# Side-chain swaps in a minibinder designed against SlyA

The starting design is a helical minibinder of 69 residues that lies with its second and third helices against SlyA, a transcriptional regulator from Pseudomonadota. All structures and effects on binding described here come from computation, not experiment.

Target sequence: MSEEQIQQDFALALHDTARAWRHALDRRLKGLGLSQASWLSIAYLAKSPAPMTQTELAHCLSVEQPTVVAMLDRLQRAGLLRREIDAHDRRIRRVLLTPEGIEVYAEVRRVAMDFRHEKLKELDVEVLRQITEVLQQLQRTLEDPIP

Starting design: MTFEEYVKGFTLEEAMKAAHAFYQQAIREFEEAKERGASREEVRRKRRKARRNLRFFVKAAARYINSLF

In silico complex, binder last:
Amino acid sequence: MSEEQIQQDFALALHDTARAWRHALDRRLKGLGLSQASWLSIAYLAKSPAPMTQTELAHCLSVEQPTVVAMLDRLQRAGLLRREIDAHDRRIRRVLLTPEGIEVYAEVRRVAMDFRHEKLKELDVEVLRQITEVLQQLQRTLEDPIP
Amino acid sequence: MTFEEYVKGFTLEEAMKAAHAFYQQAIREFEEAKERGASREEVRRKRRKARRNLRFFVKAAARYINSLF
């Protein structure tokens, strides 16, 4: 097999695996009634060191402000989060999970951990470590420095 | 010093927390400069620092959150 063919196979495998992983995980989390945008939002809010603004969350999700506002409205109606006006700037709204939202986050994490274990448990741990290192090295050569 | 150099050796969670702290400090400095009427050049410089630190925080947060899934 030529070097060119090996490189093409790698590019395809990388693309297809990443897509299949996300799709399979999303199917698993669909049983909780959450879109991908919703469970990512809950994860960001749960792990942020401090209450995030709507603008910060939009940046993390790579979506426009109106899109994040609509999603937050839906999650608030479901009782999973609430919004507060910032004490110093009334134009800023900070987003906090409710106790119910925190419990949903815990379940999302359990599903994700079980999924990861299920999909990777039969791989040799040293092979997995080596694959991870190679992917991380490639990632570093592909990313531009943050200006 | 780049952000990546600063967080070398940190866990993903530690890097996100550090990036968040730097971003919050940059925002405070920018708002303070505006409030005291600092020069246009100083205000622009502090705004640029805040935007840069926001990008660092977004990157670090995404790396940590994605590692959970």
């Amino acid at each position: 097999m030529s070097e060119e063919q090996i490189q093409q196979d790698f590019a395809l495998a990388l693309h297809d695996t990443a897509r299949a992983w996300r799709h399979a995980l999303d199917r698993r989390l669909k049983g909780l009634g959450l879109s991908q945008a919703s469970w990512l939002s809950i994860a960001y809010l749960a792990k942020s060191p401090a209450p995030m603004t709507q603008t910060e969350l939009a940046h993390c999700l790579s979506v426009e402000q109106p899109t994040v506002v609509a999603m937050l409205d839906r999650l608030q109606r479901a009782g999973l989060l609430r919004r507060e006006i910032d004490a110093h700037d009334r134009r800023i709204r900070r987003v906090l999970l409710t106790p119910e939202g925190i419990e949903v986050y815990a379940e999302v994490r359990r599903v994700a951990m079980d999924f990861r274990h299920e999909k990777l448990k039969e791989l040799d741990v040293e092979v997995l470590r080596q694959i991870t290192e190679v992917l991380q090295q490639l990632q570093r050569t592909l990313e531009d420095p943050i200006p | 010093m780049t952000f990546e150099e600063y967080v070398k050796g940190f866990t993903l969670e530690e890097a996100m927390k550090a990036a968040h702290a730097f971003y919050q400090q940059a925002i405070r400095e920018f708002e303070e400069a505006k409030e005291r009427g600092a020069s246009r050049e100083e205000v622009r410089r502090k705004r640029r620092k805040a935007r840069r630190n926001l990008r660092f925080f977004v990157k670090a947060a995404a790396r940590y959150i994605n590692s959970l899934f």

Binder helix 2 meets the target's Pro49 loop and Glu56. Helix 3 runs past target His59, Cys60, Tyr44 and Lys47, and the binder's terminal Phe69 sits among target Leu25, Trp39, Ala43, Val108 and Ala112. Each trial is compared with the baseline, the best design up to that point. Swapped residues always belong to the binder.

## Trial 1: Glu13 to Leu, Asn66 to Gln

Swapping Glu13 to Leu and Asn66 to Gln sharply decreases predicted affinity. Glu13 has no stable partner, and Asn66 only grazes target Arg22. The variant cannot be placed reliably on the target, a loss these sparse contacts do not explain.

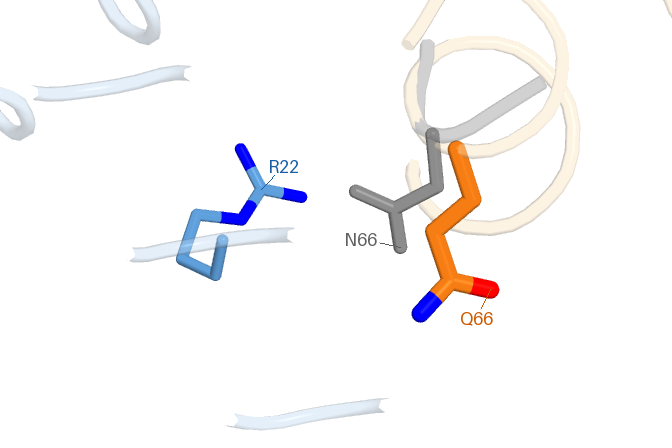
Asn66 to Gln near target Arg22, overlaid on the baseline pose, with the old side chain gray, the new one orange and target residues blue. Throughout, dashed lines are the polar contacts of just the one model drawn; the discussion ignores those that don't recur across predictions.

## Trial 2: Arg55 to Ala, Leu68 to Val

With Arg55 to Ala and Leu68 to Val, the design ranks far worse. Arg55 normally lies against target Ile146 and hydrogen-bonds to the target's Pro147 backbone, while Leu68 rests on target Arg109. Shorter side chains may not reach these partners, though the new pose is too uncertain to tell.

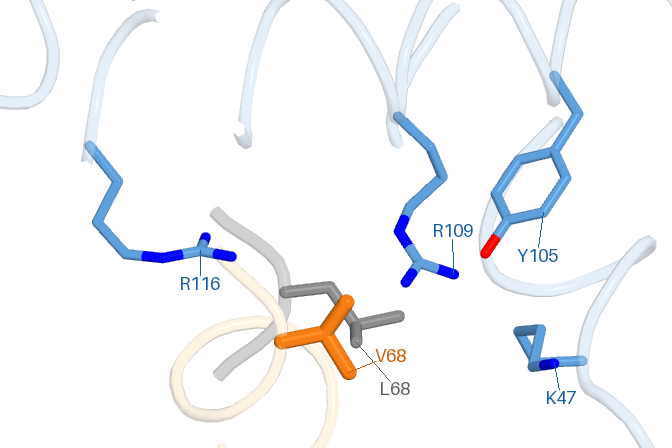
Leu68 to Val, overlaid on the baseline pose near target Arg109 and Arg116.

## Trial 3: Ala61 to Leu, Tyr64 to Ile

The combination of Ala61 to Leu and Tyr64 to Ile is predicted to be very harmful. In the baseline, Ala61 sits against target Tyr44 and Tyr64 against target Lys47; the variant has no dependable placement. Leucine may crowd the first site, or isoleucine may poorly replace a flat ring at the second.

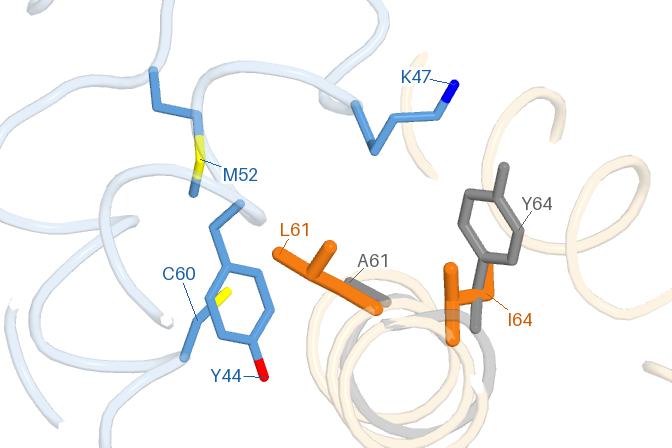
Ala61 to Leu and Tyr64 to Ile, overlaid on the baseline pose beside target Tyr44 and Lys47.

## Trial 4: Gln24 to Arg, Ala62 to Leu

Predicted affinity is much lower after Gln24 to Arg and Ala62 to Leu. The original residues just brush target Glu56 and Tyr44, respectively, and the variant's binding mode is unresolved. Both swaps add bulk, possibly where there is little room.

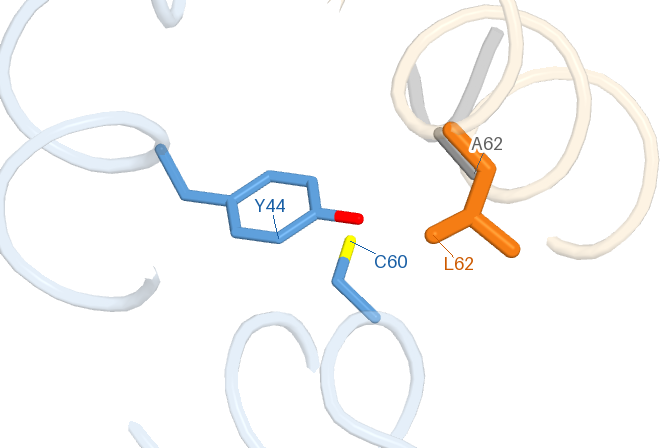
Ala62 to Leu, overlaid on the baseline pose near target Tyr44 and Cys60.

## Trial 5: Tyr64 to Arg, Phe69 to Tyr

The variant carrying Tyr64 to Arg and Phe69 to Tyr ranks worse. Its pose is uncertain, but the old contacts suggest two causes. Arg64 would bring positive charge beside target Lys47, and Tyr69 would push a hydroxyl into the nonpolar pocket around target Leu25 and Trp39.

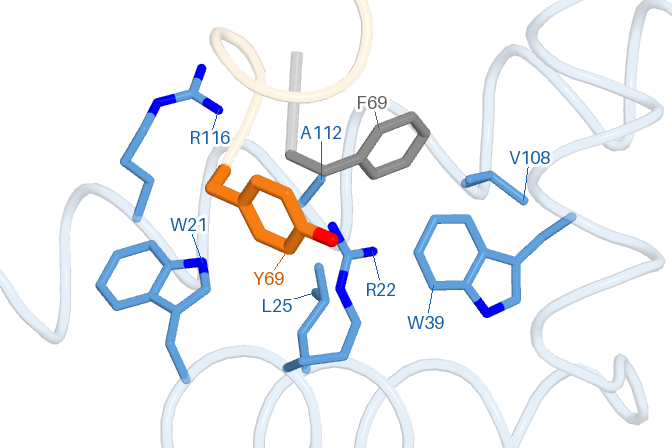
Phe69 to Tyr, overlaid on the baseline pose among target Leu25, Trp39 and Val108.

## Trial 6: Arg52 to Leu, Phe69 to Val

Pairing Arg52 to Leu with Phe69 to Val greatly decreases predicted affinity. Arg52 makes only glancing contact with target Pro147, whereas Phe69 occupies the pocket. No convincing complex emerges, perhaps because valine leaves much of that pocket empty.

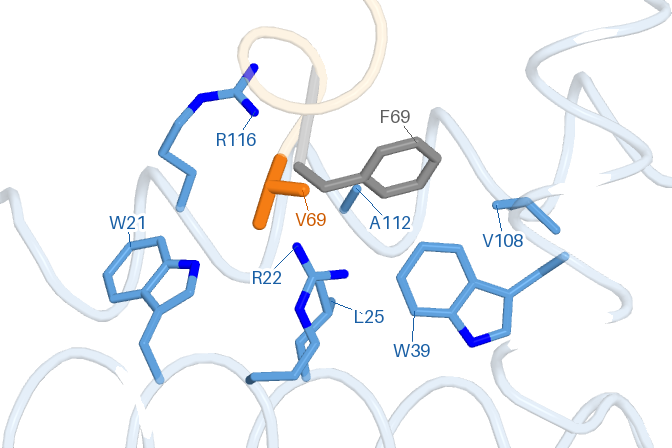
Phe69 to Val, overlaid on the baseline pose among target Leu25, Trp39 and Ala112.

## Trial 7: Met16 to Ile, His20 to Phe

A design with Met16 to Ile and His20 to Phe badly underperforms in silico. Both original residues lean on target Pro49, and their replacements cannot be located with confidence. Branched isoleucine may fit the loop poorly, or the polar groups of histidine may be missed.

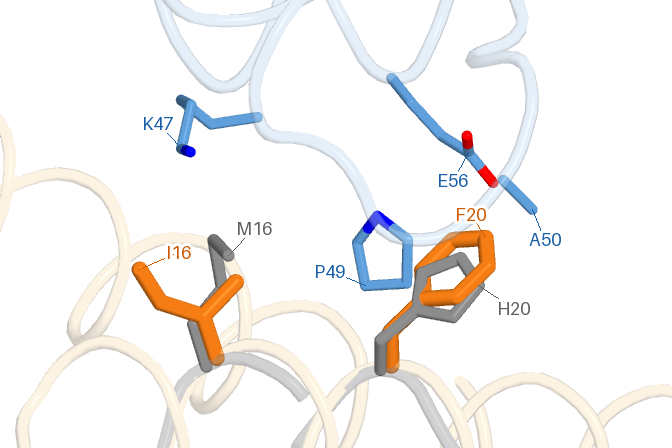
Met16 to Ile and His20 to Phe, overlaid on the baseline pose near target Pro49 and Glu56.

## Trial 8: Met16 to Thr, His20 to Trp

Changing Met16 to Thr and His20 to Trp makes the design rank far worse. The contacts with target Pro49 give way to an ill-defined pose. Threonine offers the proline less nonpolar surface, and tryptophan may be too large for position 20.

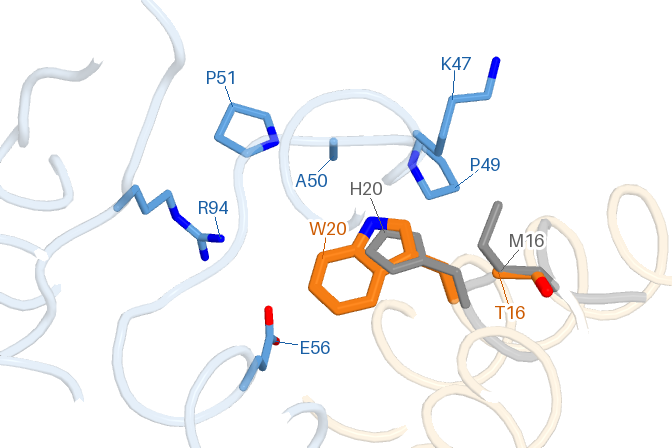
Met16 to Thr and His20 to Trp, overlaid on the baseline pose near target Pro49, Ala50 and Glu56.

## Trial 9: Glu13 to Gln, Tyr23 to Ile

Together, Glu13 to Gln and Tyr23 to Ile give much lower predicted affinity. Glu13 has no lasting contact, but Tyr23 lies against target Glu56 and hydrogen-bonds to it. Isoleucine cannot make that bond, which may be why no reliable pose results.

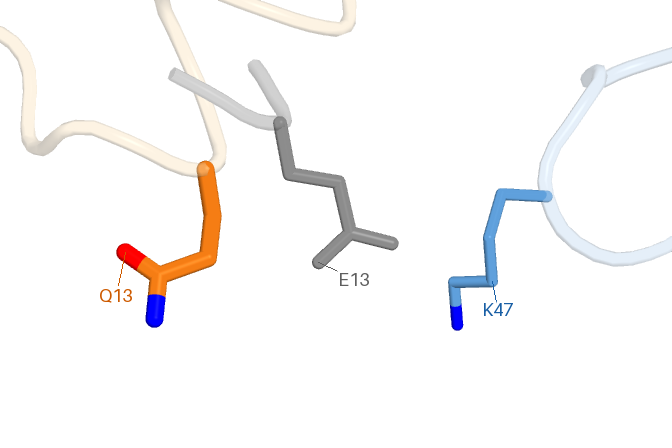
Glu13 to Gln, overlaid on the baseline pose near target Lys47.

## Trial 10: Ala15 to Glu, Met16 to Trp

Swapping Ala15 to Glu and Met16 to Trp sharply increases predicted affinity. Where Met16 meets only target Pro49, Trp16 spreads across target Tyr44, Lys47, Ser48 and Pro49. Position 15 has no steady contact in either form, so the broad indole ring is the likelier cause, although it is not tested alone.

Elsewhere, binder His20 leaves target Pro49 to hydrogen-bond with target Glu56, which binder Phe57 now also touches. Binder Arg55 loses its hydrogen bond to target Pro147, and binder Phe56 its contact with target Ile146. Both swaps are carried forward into the new baseline.

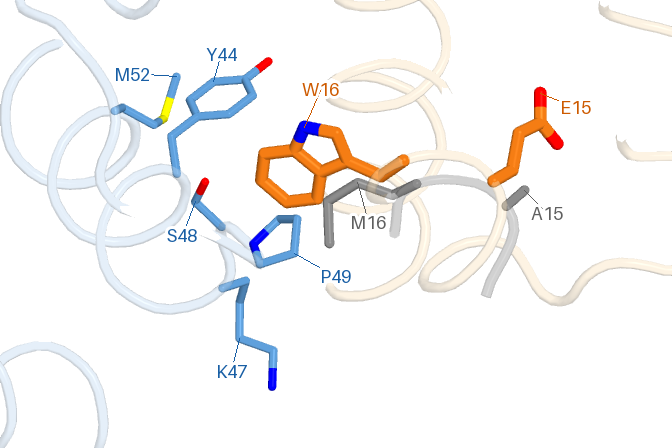
Ala15 to Glu and Met16 to Trp, with target Tyr44, Lys47, Ser48 and Pro49.

## Trial 11: Leu68 to Val, Phe69 to Asp

With Leu68 to Val and Phe69 to Asp, the design ranks far worse. Val68 loses the leucine's contacts with target Lys47 and Arg109 and its backbone hydrogen bond to target Arg116. Asp69 abandons the pocket and merely skims target Lys47, Tyr105 and Arg109, plausibly because burying a charge is costly. The whole binder shifts, and its Trp16 parts from target Tyr44 and Lys47.

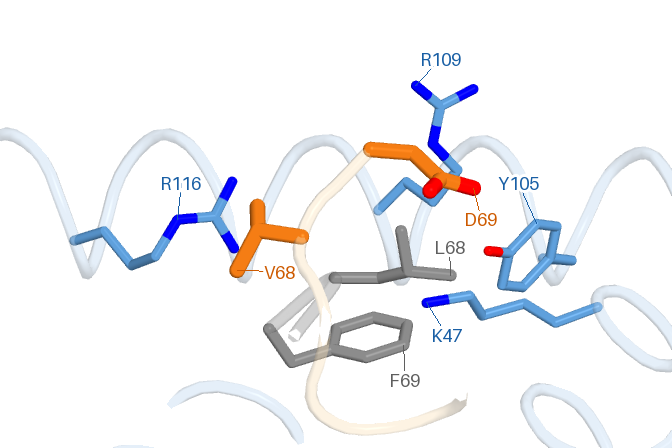
Leu68 to Val and Phe69 to Asp near target Lys47, Tyr105 and Arg109, with the old binder overlaid on the new pose.

## Trial 12: Ala62 to Leu, Ile65 to Tyr

Introducing Ala62 to Leu with Ile65 to Tyr is predicted to be strongly harmful. Ile65 nestles against target Ala43, Tyr44 and Lys47, with Ala62 at the edge of the same tyrosine. The variant's placement is doubtful; larger residues may hold helix 3 off this surface.

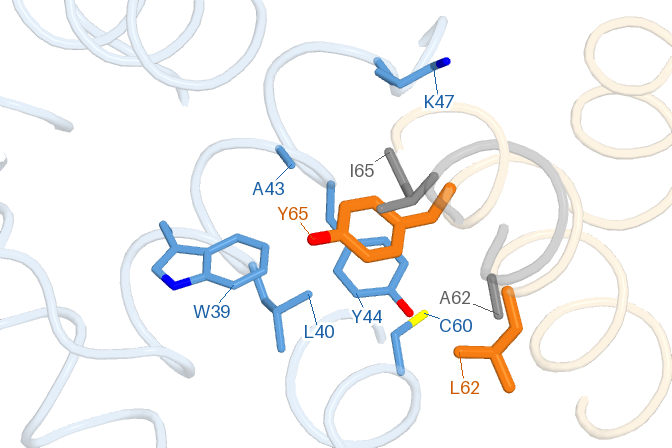
Ala62 to Leu and Ile65 to Tyr beside target Ala43, Tyr44 and Lys47.

## Trial 13: Trp16 to Met, Phe69 to Leu

Predicted affinity decreases steeply with Trp16 to Met and Phe69 to Leu. The pair removes aromatic rings from both the target's Pro49 loop and its nonpolar pocket, leaving no trustworthy pose. Both replacements are hydrophobic, which suggests that size and shape also matter.

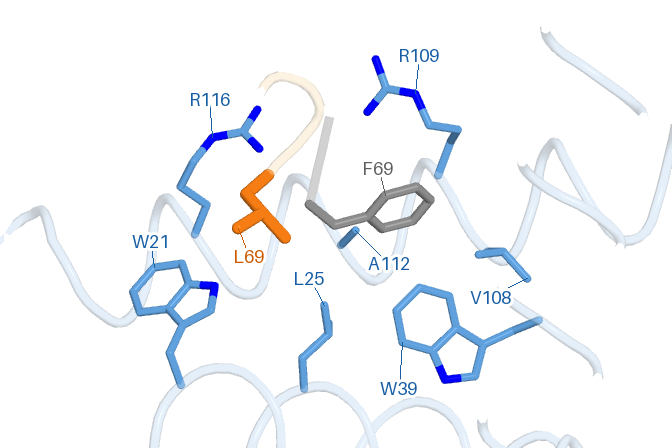
Phe69 to Leu, overlaid on the baseline pose among target Leu25, Trp39 and Val108.

## Trial 14: Glu31 to His, Phe57 to Trp

The design bearing Glu31 to His and Phe57 to Trp underperforms in silico. Position 31 has no stable target contact before or after. Trp57 keeps the phenylalanine's contacts with target Glu56 and Cys60 and adds target Met52. However, binder His20 gives up its hydrogen bond to target Glu56 and returns to target Pro49, while binder Phe69 loses touch with target Arg109. The larger ring may displace more than it contributes.

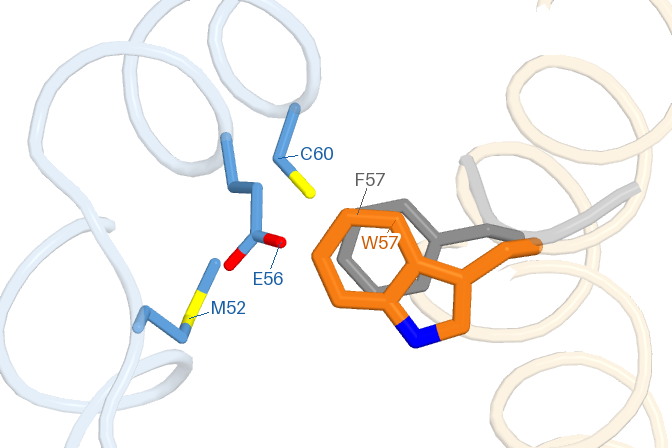
Phe57 to Trp beside target Met52, Glu56 and Cys60.

## Trial 15: His20 to Arg, Gln24 to Arg

After His20 to Arg and Gln24 to Arg, predicted affinity is far lower. In the baseline, His20 hydrogen-bonds to target Glu56, which Gln24 scarcely reaches. Both arginines form salt bridges with that glutamate and hydrogen bonds to the target's Pro51 backbone, while binder Phe69 loses contact with target Arg109. These mostly favorable-looking changes do not explain the result, although confining and desolvating neighboring arginines may be costly.

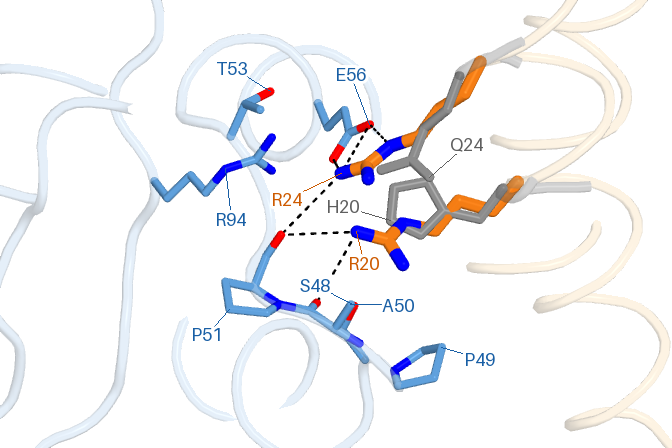
His20 to Arg and Gln24 to Arg near target Ala50, Pro51 and Glu56.

## Trial 16: Ala62 to Leu, Phe69 to Leu

Combining Ala62 to Leu with Phe69 to Leu yields a design that ranks far worse. Its position on the target is unclear. Crowding at target Tyr44 and an underfilled pocket are both plausible, but the two cannot be separated.

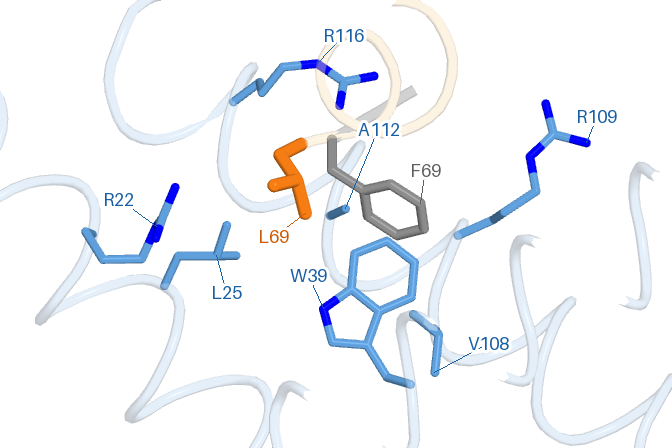
Phe69 to Leu with target Leu25, Trp39, Val108 and Ala112.

## Trial 17: Arg40 to Pro, Ala62 to Gly

The variant carrying Arg40 to Pro and Ala62 to Gly outperforms the baseline in silico. Neither residue at position 40 steadily engages the target, and Gly62, like alanine, only grazes target Tyr44, so the contacts do not account for the gain. Glycine might allow a closer approach, or proline might influence the shape of helix 3. Both swaps are kept.

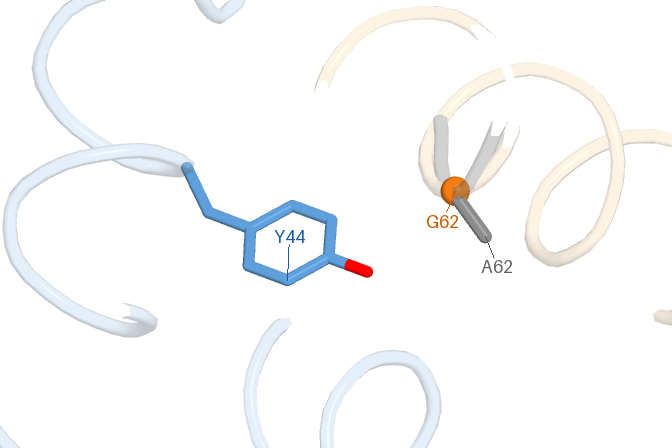
Ala62 to Gly beside target Tyr44.

## The design with Glu15, Trp16, Pro40 and Gly62

The best design overall comes from trial 17 and carries Ala15 to Glu, Met16 to Trp, Arg40 to Pro and Ala62 to Gly. It ranks far better than the start, and its interface is modelled with confidence.

Final design: MTFEEYVKGFTLEEEWKAAHAFYQQAIREFEEAKERGASPEEVRRKRRKARRNLRFFVKAAGRYINSLF

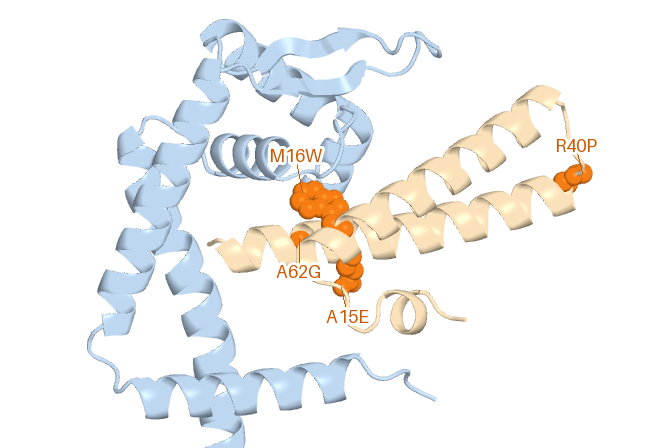
The whole final complex, with the target pale blue, the binder pale orange and side chains that differ from the start as orange spheres.

The predictions favor a binder with two aromatic anchors: tryptophan at position 16, covering the target surface from Tyr44 to Pro49, and phenylalanine at 69, filling the pocket around target Leu25 and Trp39 while its backbone hydrogen-bonds to target Trp21. Between the anchors, binder Phe57, Val58, Ala61, Tyr64, Ile65 and Leu68 present a largely nonpolar face to target Cys60, Tyr44, Lys47 and Arg109, and a small residue appears to suit position 62. Polar links complete the modelled interface, joining binder His20, Glu35, Lys59 and Asn66 to target Glu56, Arg91, Glu143 and Arg22, respectively.

The predictions disfavor smaller or more polar residues at binder position 69, valine at 68, added bulk at 57, 61, 62 or 65, and large aromatics or arginine in place of His20. Because every trial pairs two swaps, these preferences are inferences, best supported where they recur, as with keeping Phe69 and His20 and avoiding leucine at 62.